User: How does this antibody Fv sit on its target, a phosphohistidine phosphatase from Nitrosocosmicus?

Target: MRVNGAENIHKVLLILRHAKSSWKDKKVDDHDRPLNKRGRREAIKMGEHLKKMNILPDTIITSSALRAIETTKYLCRYSGYNNLVEVNFSLHRGGVEAYINALDTVSNDKQKLLIIGHNPDLEELASILINRKIRIPTCTIVQLKLSIENWRSIDLHCNFRSELVDIWRPKKIE

Starting design: VH: QVQLVQSGAEVKKPGASVKVSCKAFGYTNTRYAMHWVRQAPGQGLEWVGWIYFELGVTRYAQKFQGRVTMTRDTSISTAYMELSRLRSDDTAVYYCARGYFTDDYGLDSWGQGTMVTVSS VL: DIQMTQSPSSVSASVGDRVTIACQASQYIGNALNWYQQRPGKAPQLLIYKASTLQSGVPSRFSGSGSGTDFTLTINSLQPEDFATYYCQQNFILPVTFGGGTKLEIK

Predicted complex (target, then binder):
Amino acid sequence: MRVNGAENIHKVLLILRHAKSSWKDKKVDDHDRPLNKRGRREAIKMGEHLKKMNILPDTIITSSALRAIETTKYLCRYSGYNNLVEVNFSLHRGGVEAYINALDTVSNDKQKLLIIGHNPDLEELASILINRKIRIPTCTIVQLKLSIENWRSIDLHCNFRSELVDIWRPKKIE
Amino acid sequence: QVQLVQSGAEVKKPGASVKVSCKAFGYTNTRYAMHWVRQAPGQGLEWVGWIYFELGVTRYAQKFQGRVTMTRDTSISTAYMELSRLRSDDTAVYYCARGYFTDDYGLDSWGQGTMVTVSS
Amino acid sequence: DIQMTQSPSSVSASVGDRVTIACQASQYIGNALNWYQQRPGKAPQLLIYKASTLQSGVPSRFSGSGSGTDFTLTINSLQPEDFATYYCQQNFILPVTFGGGTKLEIK
């Protein structure tokens, strides 16, 4: 990789809010709520979209909540992603800090990361990074370009450039 | 109901610093932004910056970058704004105001204001 | 930065009148537009958020409309206590910015 143009894309962060979940079974704890029918359909659609756009991540980190796990499984199946998927239990209730800590662990040879989690944390994270309020409905992918050489350089106190590249919503594709 | 109570009026000389406090009562959630907004006599509202209480992340208006520091102490629900290298045109009422960072509720609670006067 | 332009800068009106205040953003802000009332000698108070949603306790004579870049605040049947300065504010993109204000004077 060239060292020229430190302002070029050095890391890509894809942020996905889990697909829509079911409240049908009231006895199931929040952590274990599954996707509903719409949620499954939309996760499949977003997986197919990643494949069509040729935008597969190098690595995936997902929340441990069942709705995030199921979103990830459908996404992986229908995008053709076959590399490691890391499950991070802190992303369910650990706040924005848990997402920063997770990003901190990513190997520098990974250029494109997909992180799958929950609001309000994902909206807060993305909004802080780009200095712009952003809404992230269920099953929406936000693509950010981070002018960093090292995942450990991500700092919400903003010593690096972050740009919003695209937003993909299931209702707006196909 | 959230109530914001600010520290008292300050009289300062040019070149000095001032630190204004803002204590929140009736709300212990840390997922909010405390904004600082000033108003010079007879003038409009000017945003100084904010601090996101949960993480201590700050953003400042360009005009104040390098002169303002915002901090918070979560254990006593208090935010602070310190403005350095004061000059006469920093004379204003300084307000703290609470908002949620990622929702659209606006600045729904305001402190009473702290008059900062900068004069020789 | 997003510039917020309010018009008019001041208006004189009588009790019972209908008053409309305009606010224009220099770029798209969706519905991330809030309105504040500031009575003389007091802190500002939130009136309307999300362009058109009344804050709790605000009289129904206040209403907001608009989206994108053009917004209005309307006061139907002006009351003596409405004598104040009104500010719009966007919270779509940091830094947060306010309009220049509209002073409402009672004839």
């Amino acid at each position: 990789m060239r060292v020229n143009g430190a302002e070029n894309i050095h890391k890509v962060l894809l942020i996905l809010r889990h697909a829509k979940s079911s409240w049908k079974d009231k006895k199931v704890d929040d952590h274990d709520r599954p996707l509903n029918k719409r949620g499954r359909r939309e996760a499949i659609k977003m997986g197919e979209h990643l494949k069509k756009m040729n935008i597969l991540p190098d690595t995936i980190i997902t929340s441990s909540a069942l709705r995030a796990i199921e979103t990830t499984k459908y996404l992986c199946r229908y995008s053709g992603y076959n590399n490691l998927v890391e499950v991070n239990f802190s992303l369910h209730r650990g706040g924005v800090e848990a997402y920063i800590n997770a990003l901190d662990t990513v190997s520098n040879d990974k250029q494109k990361l997909l992180i799958i989690g929950h609001n309000p944390d994902l909206e807060e994270l993305a909004s802080i990074l780009i200095n712009r309020k952003i809404r992230i409905p269920t099953c929406t992918i936000v693509q950010l370009k981070l002018s960093i050489e090292n995942w450990r350089s991500i700092d919400l106190h903003c010593n690096f450039r972050s740009e919003l590249v695209d937003i993909w919503r299931p209702k707006k594709i196909e | 109901q959230v109530q914001l109570v600010q520290s008292g009026a300050e009289v300062k000389k040019p070149g000095a610093s001032v630190k204004v406090s803002c204590k929140a009562f009736g709300y212990t959630n840390t997922r909010y932004a405390m904004h600082w907004v000033r108003q010079a006599p007879g003038q409009g509202l000017e945003w100084v910056g904010w601090i996101y209480f949960e993480l201590g992340v700050t953003r400042y208006a360009q005009k104040f970058q390098g002169r303002v520091t915002m901090t918070r102490d979560t254990s006593i629900s208090t935010a602070y704004m310190e403005l350095s290298r004061l000059r006469s045109d920093d004379t204003a009422v300084y307000y703290c105001a609470r908002g949620y960072f990622t929702d659209d509720y606006g600045l729904d609670s305001w402190g009473q204001g702290t008059m900062v006067t900068v004069s020789s | 930065d997003i510039q917020m332009t309010q018009s008019p800068s001041s208006v004189s009106a009588s009790v019972g009148d209908r008053v409309t205040i305009a606010c224009q953003a220099s770029q798209y802000i969706g519905n991330a537009l809030n309105w504040y009332q500031q009575r003389p000698g007091k802190a500002p108070q939130l009136l309307i958020y999300k362009a058109s949603t009344l804050q709790s306790g605000v009289p129904s004579r206040f209403s907001g409309s608009g989206s994108g870049t053009d917004f209005t605040l309307t006061i139907n049947s002006l009351q003596p206590e409405d004598f104040a300065t009104y500010y719009c504010q966007q919270n779509f993109i940091l830094p947060v910015t306010f309009g220049g204000g509209t002073k409402l004077e009672i004839k």

Reply: It has no reliably predicted position on the target. All structures and outcomes here are computed predictions, unverified by measurement. HC and LC are the binder's heavy and light chains, and numbering is sequential along each chain.

User: What is the verdict on HC R31L in CDR-H1 with HC R59Q in CDR-H2, where neither arginine has a defined contact?

Reply: Detrimental, by prediction. This design also lacks a settled pose, so contacts cannot explain the drop. The start remains the parent, the design that swaps are made on.

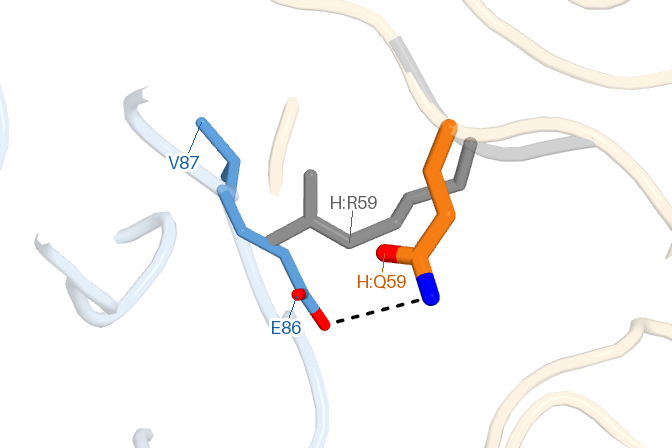
HC R59Q is shown near target E86 and V87, with the old binder laid onto the new pose, the old side chain gray, the new orange and target residues blue. Throughout, dashed lines are the polar contacts of just the one model drawn; the discussion ignores those that don't recur across predictions.

User: HC F101 and T102 in CDR-H3 have no defined contacts either. Could HC F101L with T102S give a tighter hold?

Reply: Yes, a far tighter predicted hold, and this becomes the parent. HC L101 nestles against target E124 and I128 and makes a backbone hydrogen bond to target S127, while HC S102 rests on target P120. Smaller side chains may let the loop fit this helical surface, though neither swap can be credited alone.

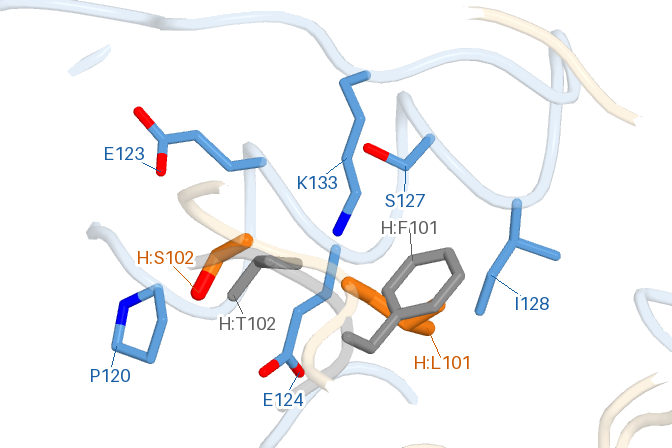
HC F101L and T102S are shown with target P120, E124, S127 and I128.

User: In CDR-H2, HC G56 grazes target H157, and HC R59 hydrogen-bonds to target N131 and the backbone of I128 and L156. Is binding worse after HC G56A with R59S?

Reply: Yes, predicted binding is far worse, with no dependable pose, so the parent stays. Serine is probably too short for arginine's bonds, and alanine may strain the turn.

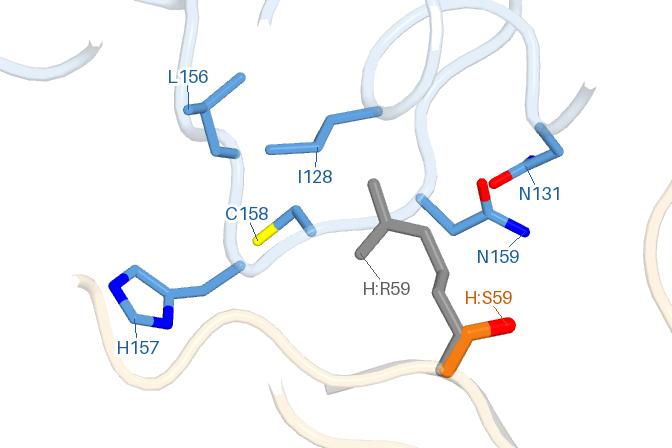
HC R59S is overlaid on the parent's pose beside target I128, N131 and L156.

User: HC R31 forms salt bridges with target D121 and E124, and HC L101 lies against target E124 and I128. Verdict on HC R31N with L101W?

Reply: Strongly detrimental in the model, and the placement becomes uncertain. Asparagine lacks the charge to pair with those acids, and tryptophan may be too bulky for leucine's spot.

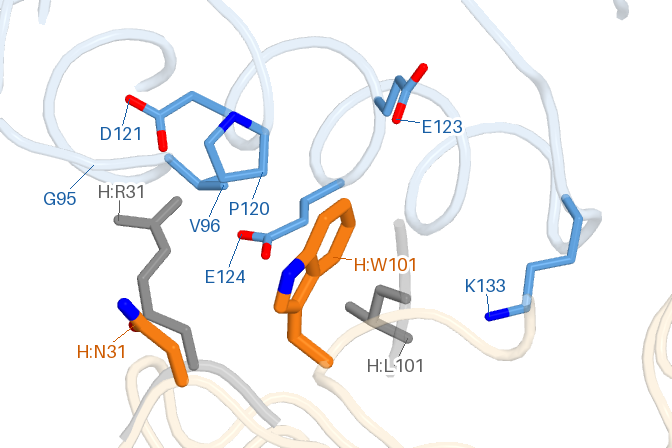
HC R31N and L101W are overlaid on the parent's pose near target D121 and E124.

User: HC V57 in CDR-H2 leans on target L156 and H157, beside the hydrogen bonds of HC R59. Could HC V57W with R59Y tighten the hold?

Reply: No, the expected hold is far looser, and no clear pose emerges. Two large rings may crowd this patch, and tyrosine lacks arginine's multiple hydrogen-bond donors.

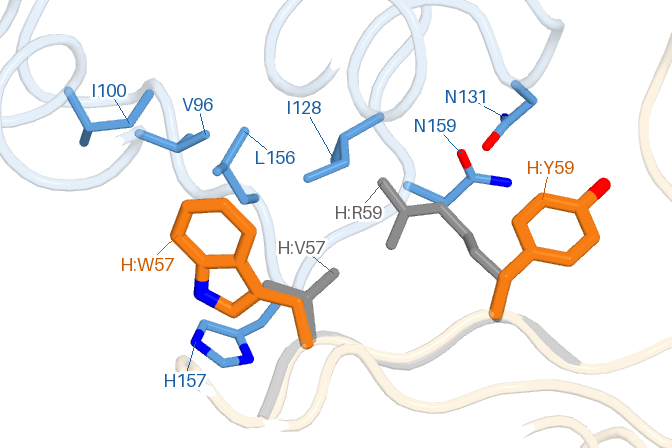
HC V57W and R59Y are overlaid on the parent's pose near target N131, L156 and H157.

User: HC R31 pairs with the target's acids, while HC D103 in CDR-H3 only brushes target E123, K133 and R135. Does HC R31L with D103Q make a worse binder?

Reply: Yes, it is predicted to bind far worse and cannot be placed reliably. Losing the salt bridges is a likely cause, though removing a negative charge near basic target residues may contribute.

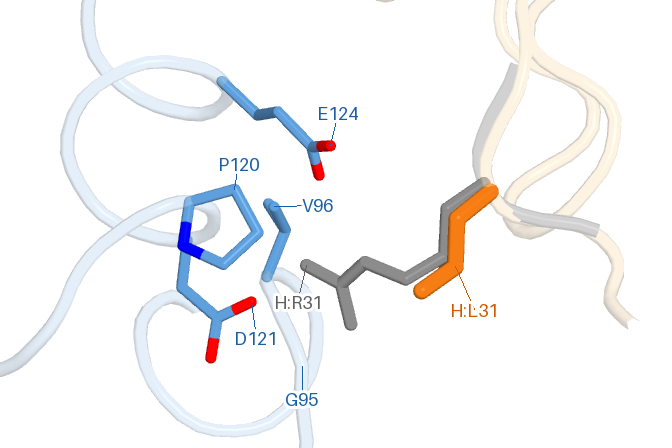
HC R31L is overlaid on the parent's pose beside target D121 and E124.

User: HC S102 touches target P120, and LC I93 in CDR-L3 lies along target R132. Verdict on HC S102G with LC I93L?

Reply: Highly detrimental, as computed, leaving no trustworthy pose. Although both swaps look mild, glycine may make CDR-H3 too flexible, and leucine's different branching may alter the packing.

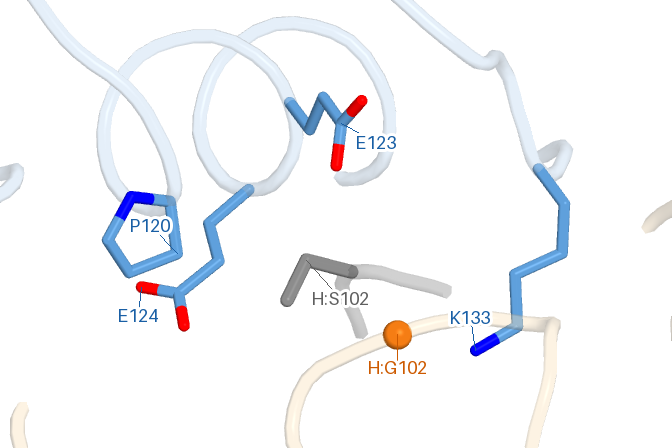
HC S102G is overlaid on the parent's pose near target P120 and E124.

User: LC F92 in CDR-L3 presses against target R132 and bonds backbone to backbone with target K133, while HC R59 bonds to target I128, N131 and L156. Could HC R59W with LC F92S strengthen the grip?

Reply: No, the modelled grip is much weaker and the pose unresolved. Tryptophan probably cannot reproduce arginine's bonds, and serine gives up the ring's packing surface.

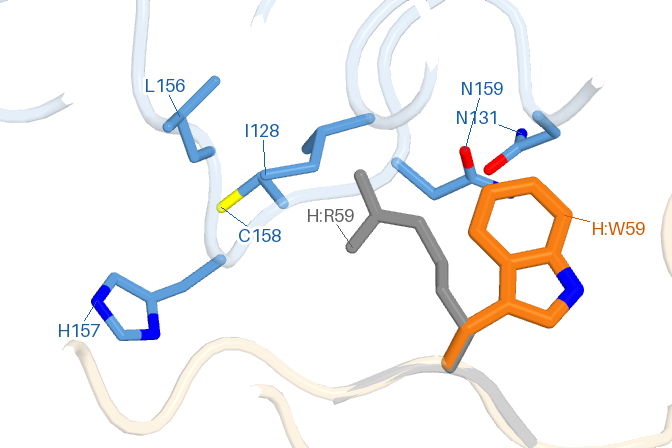
HC R59W is overlaid on the parent's pose beside target I128, N131 and L156.

User: HC V57 and R59 both meet target L156. Is the binder worse than the parent after HC V57L with R59Y?

Reply: Yes, far worse by prediction, with no settled placement. Leucine is a gentler change than tryptophan, yet the result is similar, which casts suspicion on the shared HC R59Y without isolating it.

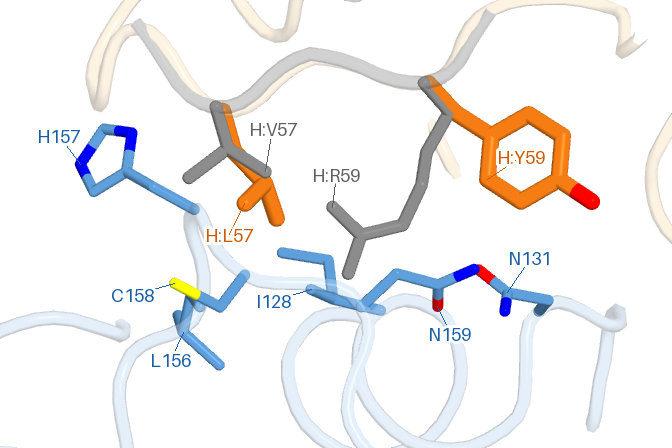
HC V57L and R59Y are overlaid on the parent's pose near target N131, L156 and H157.

User: HC R31 bridges to target D121 and E124, and LC I93 contacts target R132. Verdict on HC R31H with LC I93F?

Reply: Severely detrimental in the prediction, which offers no firm pose. Histidine is shorter and mostly uncharged, so it likely pairs poorly with the acids, and phenylalanine may add awkward bulk.

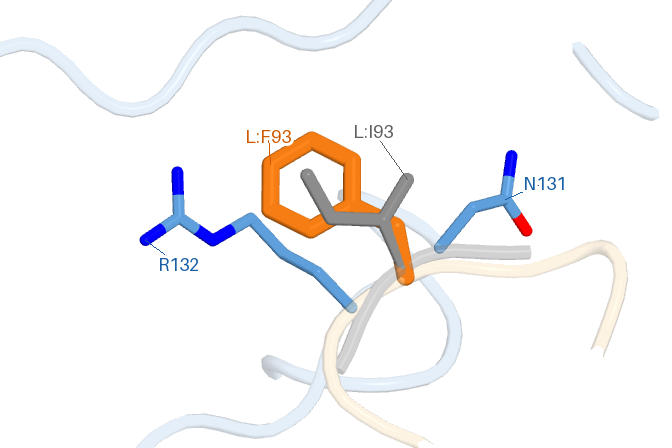
LC I93F is overlaid on the parent's pose beside target N131 and R132.

User: Could HC R31F with LC I93H, at those same contacts, give a tighter hold?

Reply: No, the computed hold is far looser, and its geometry is uncertain. An uncharged ring facing the target's acids cannot form salt bridges, which may be the cause, but the LC swap's share is unknown.

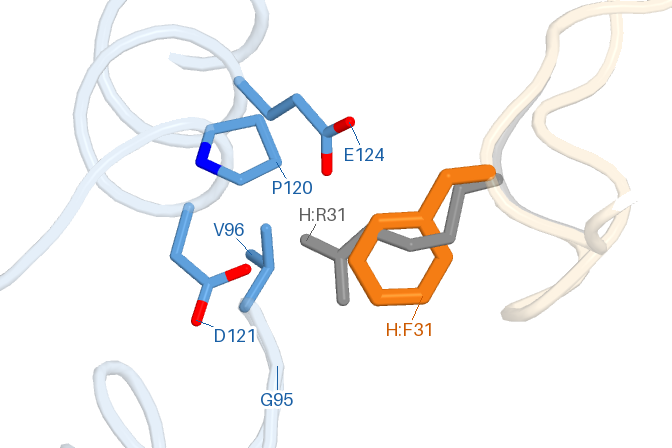
HC R31F is overlaid on the parent's pose near target D121 and E124.

User: HC R31Y with D103L replaces that salt-bridging arginine and the aspartate skimming target E123, K133 and R135. Is binding worse?

Reply: Yes, it is expected to be far worse, with no reliable pose. Tyrosine's hydroxyl is probably no substitute for a positive charge, and leucine may suit its charged surroundings poorly. The parent still carries only HC F101L and T102S.

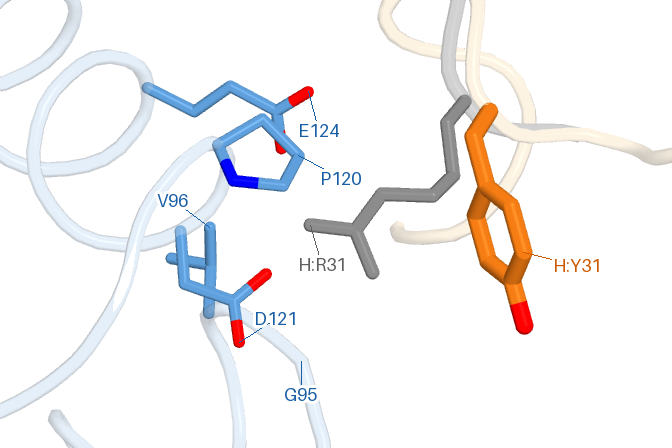
HC R31Y is overlaid on the parent's pose beside target D121 and E124.

User: LC I93 rests on target R132, while LC L94 touches target N131 and shares a backbone hydrogen bond with it. Verdict on LC I93E with L94V?

Reply: Beneficial, by prediction, and this becomes the parent. Both new residues keep the same contacts, so those alone do not explain the gain. Glutamate may complement the positive charge of target R132, although no salt bridge appears, or valine may fit more neatly.

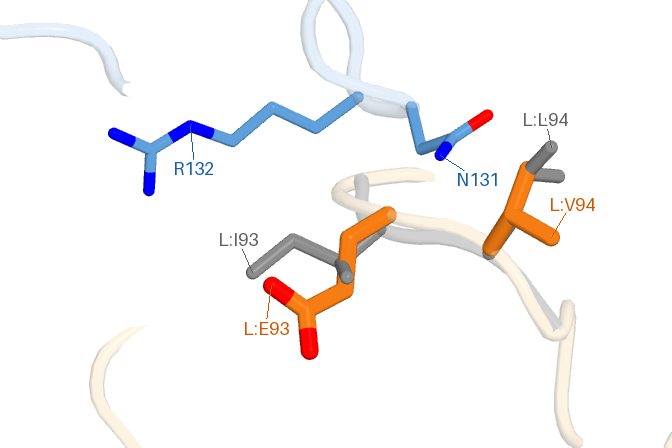
LC I93E and L94V are shown with target N131 and R132.

User: In CDR-H3, HC Y100 makes a backbone hydrogen bond to target K133, and HC L101 contacts target E124, S127 and I128. Could HC Y100R with L101I tighten the hold?

Reply: No, the predicted hold is looser, so the parent stays. HC R100 keeps the backbone bond, but HC I101 retains only target I128, and HC S102 shifts from target P120 to E123. Isoleucine's branch near the backbone may displace the loop, and arginine may be unwelcome near target K133.

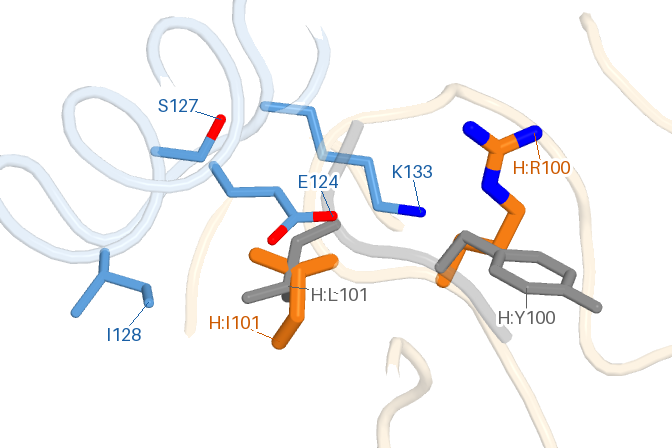
HC Y100R and L101I are shown with target E124, S127, I128 and K133.

User: LC G30 and N31 in CDR-L1 make no lasting target contact. Is the binder worse after LC G30E with N31D?

Reply: No, it is predicted to bind better, and both swaps are kept. LC D31 gains a salt bridge with target R135, the likely reason. LC E30 finds no consistent partner, though it may add longer-range attraction to this basic loop.

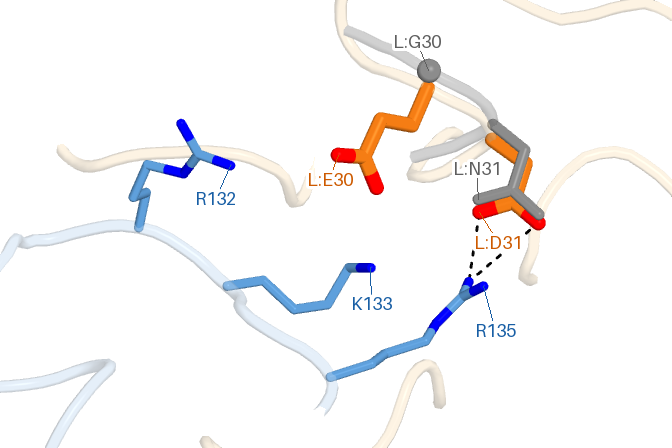
LC G30E and N31D are shown with target R132, K133 and R135.

User: Which design is best overall?

Reply: The one combining HC F101L and T102S with LC G30E, N31D, I93E and L94V. It is predicted to bind far better than the start, with a confidently modelled interface.

Final design: VH: QVQLVQSGAEVKKPGASVKVSCKAFGYTNTRYAMHWVRQAPGQGLEWVGWIYFELGVTRYAQKFQGRVTMTRDTSISTAYMELSRLRSDDTAVYYCARGYLSDDYGLDSWGQGTMVTVSS VL: DIQMTQSPSSVSASVGDRVTIACQASQYIEDALNWYQQRPGKAPQLLIYKASTLQSGVPSRFSGSGSGTDFTLTINSLQPEDFATYYCQQNFEVPVTFGGGTKLEIK

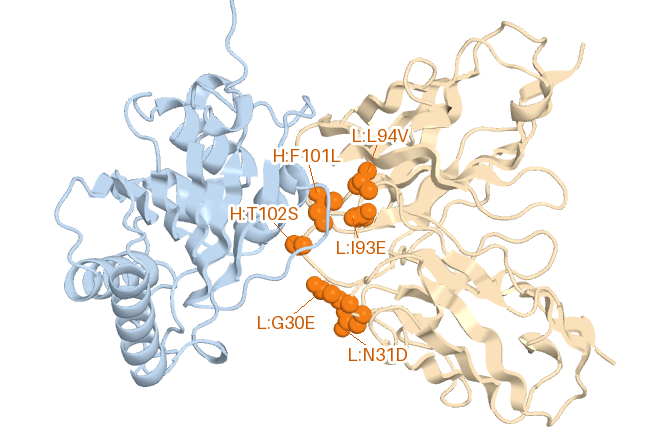
The whole complex shows the target in pale blue, the binder in pale orange and side chains differing from the start as orange spheres.

User: What does this target want from a binder?

Reply: The predictions favor matching its two charged patches. On the acidic helical surface, positive HC R31 pairs with target D121, HC Y52 hydrogen-bonds to target E124, and hydrophobic HC L101 and small HC S102 cover target P120, E124 and I128. The basic loop suits acids: HC D104 pairs with target K133 and R135, and LC D31 with target R135. Alongside, aromatic LC F92, acidic LC E93 and compact LC V94 follow target N131 to K133 through packing and backbone bonds.

In CDR-H2, the favored arrangement has aliphatic HC L55 against target V96 and E97, HC V57 against target L156 and H157, and HC R59 donating hydrogen bonds.

The predictions argue against replacing HC R31 or R59, putting large rings at HC 101, or stripping side chains from HC 102 and LC 92. Because the swaps come in pairs, each single-position preference remains an inference.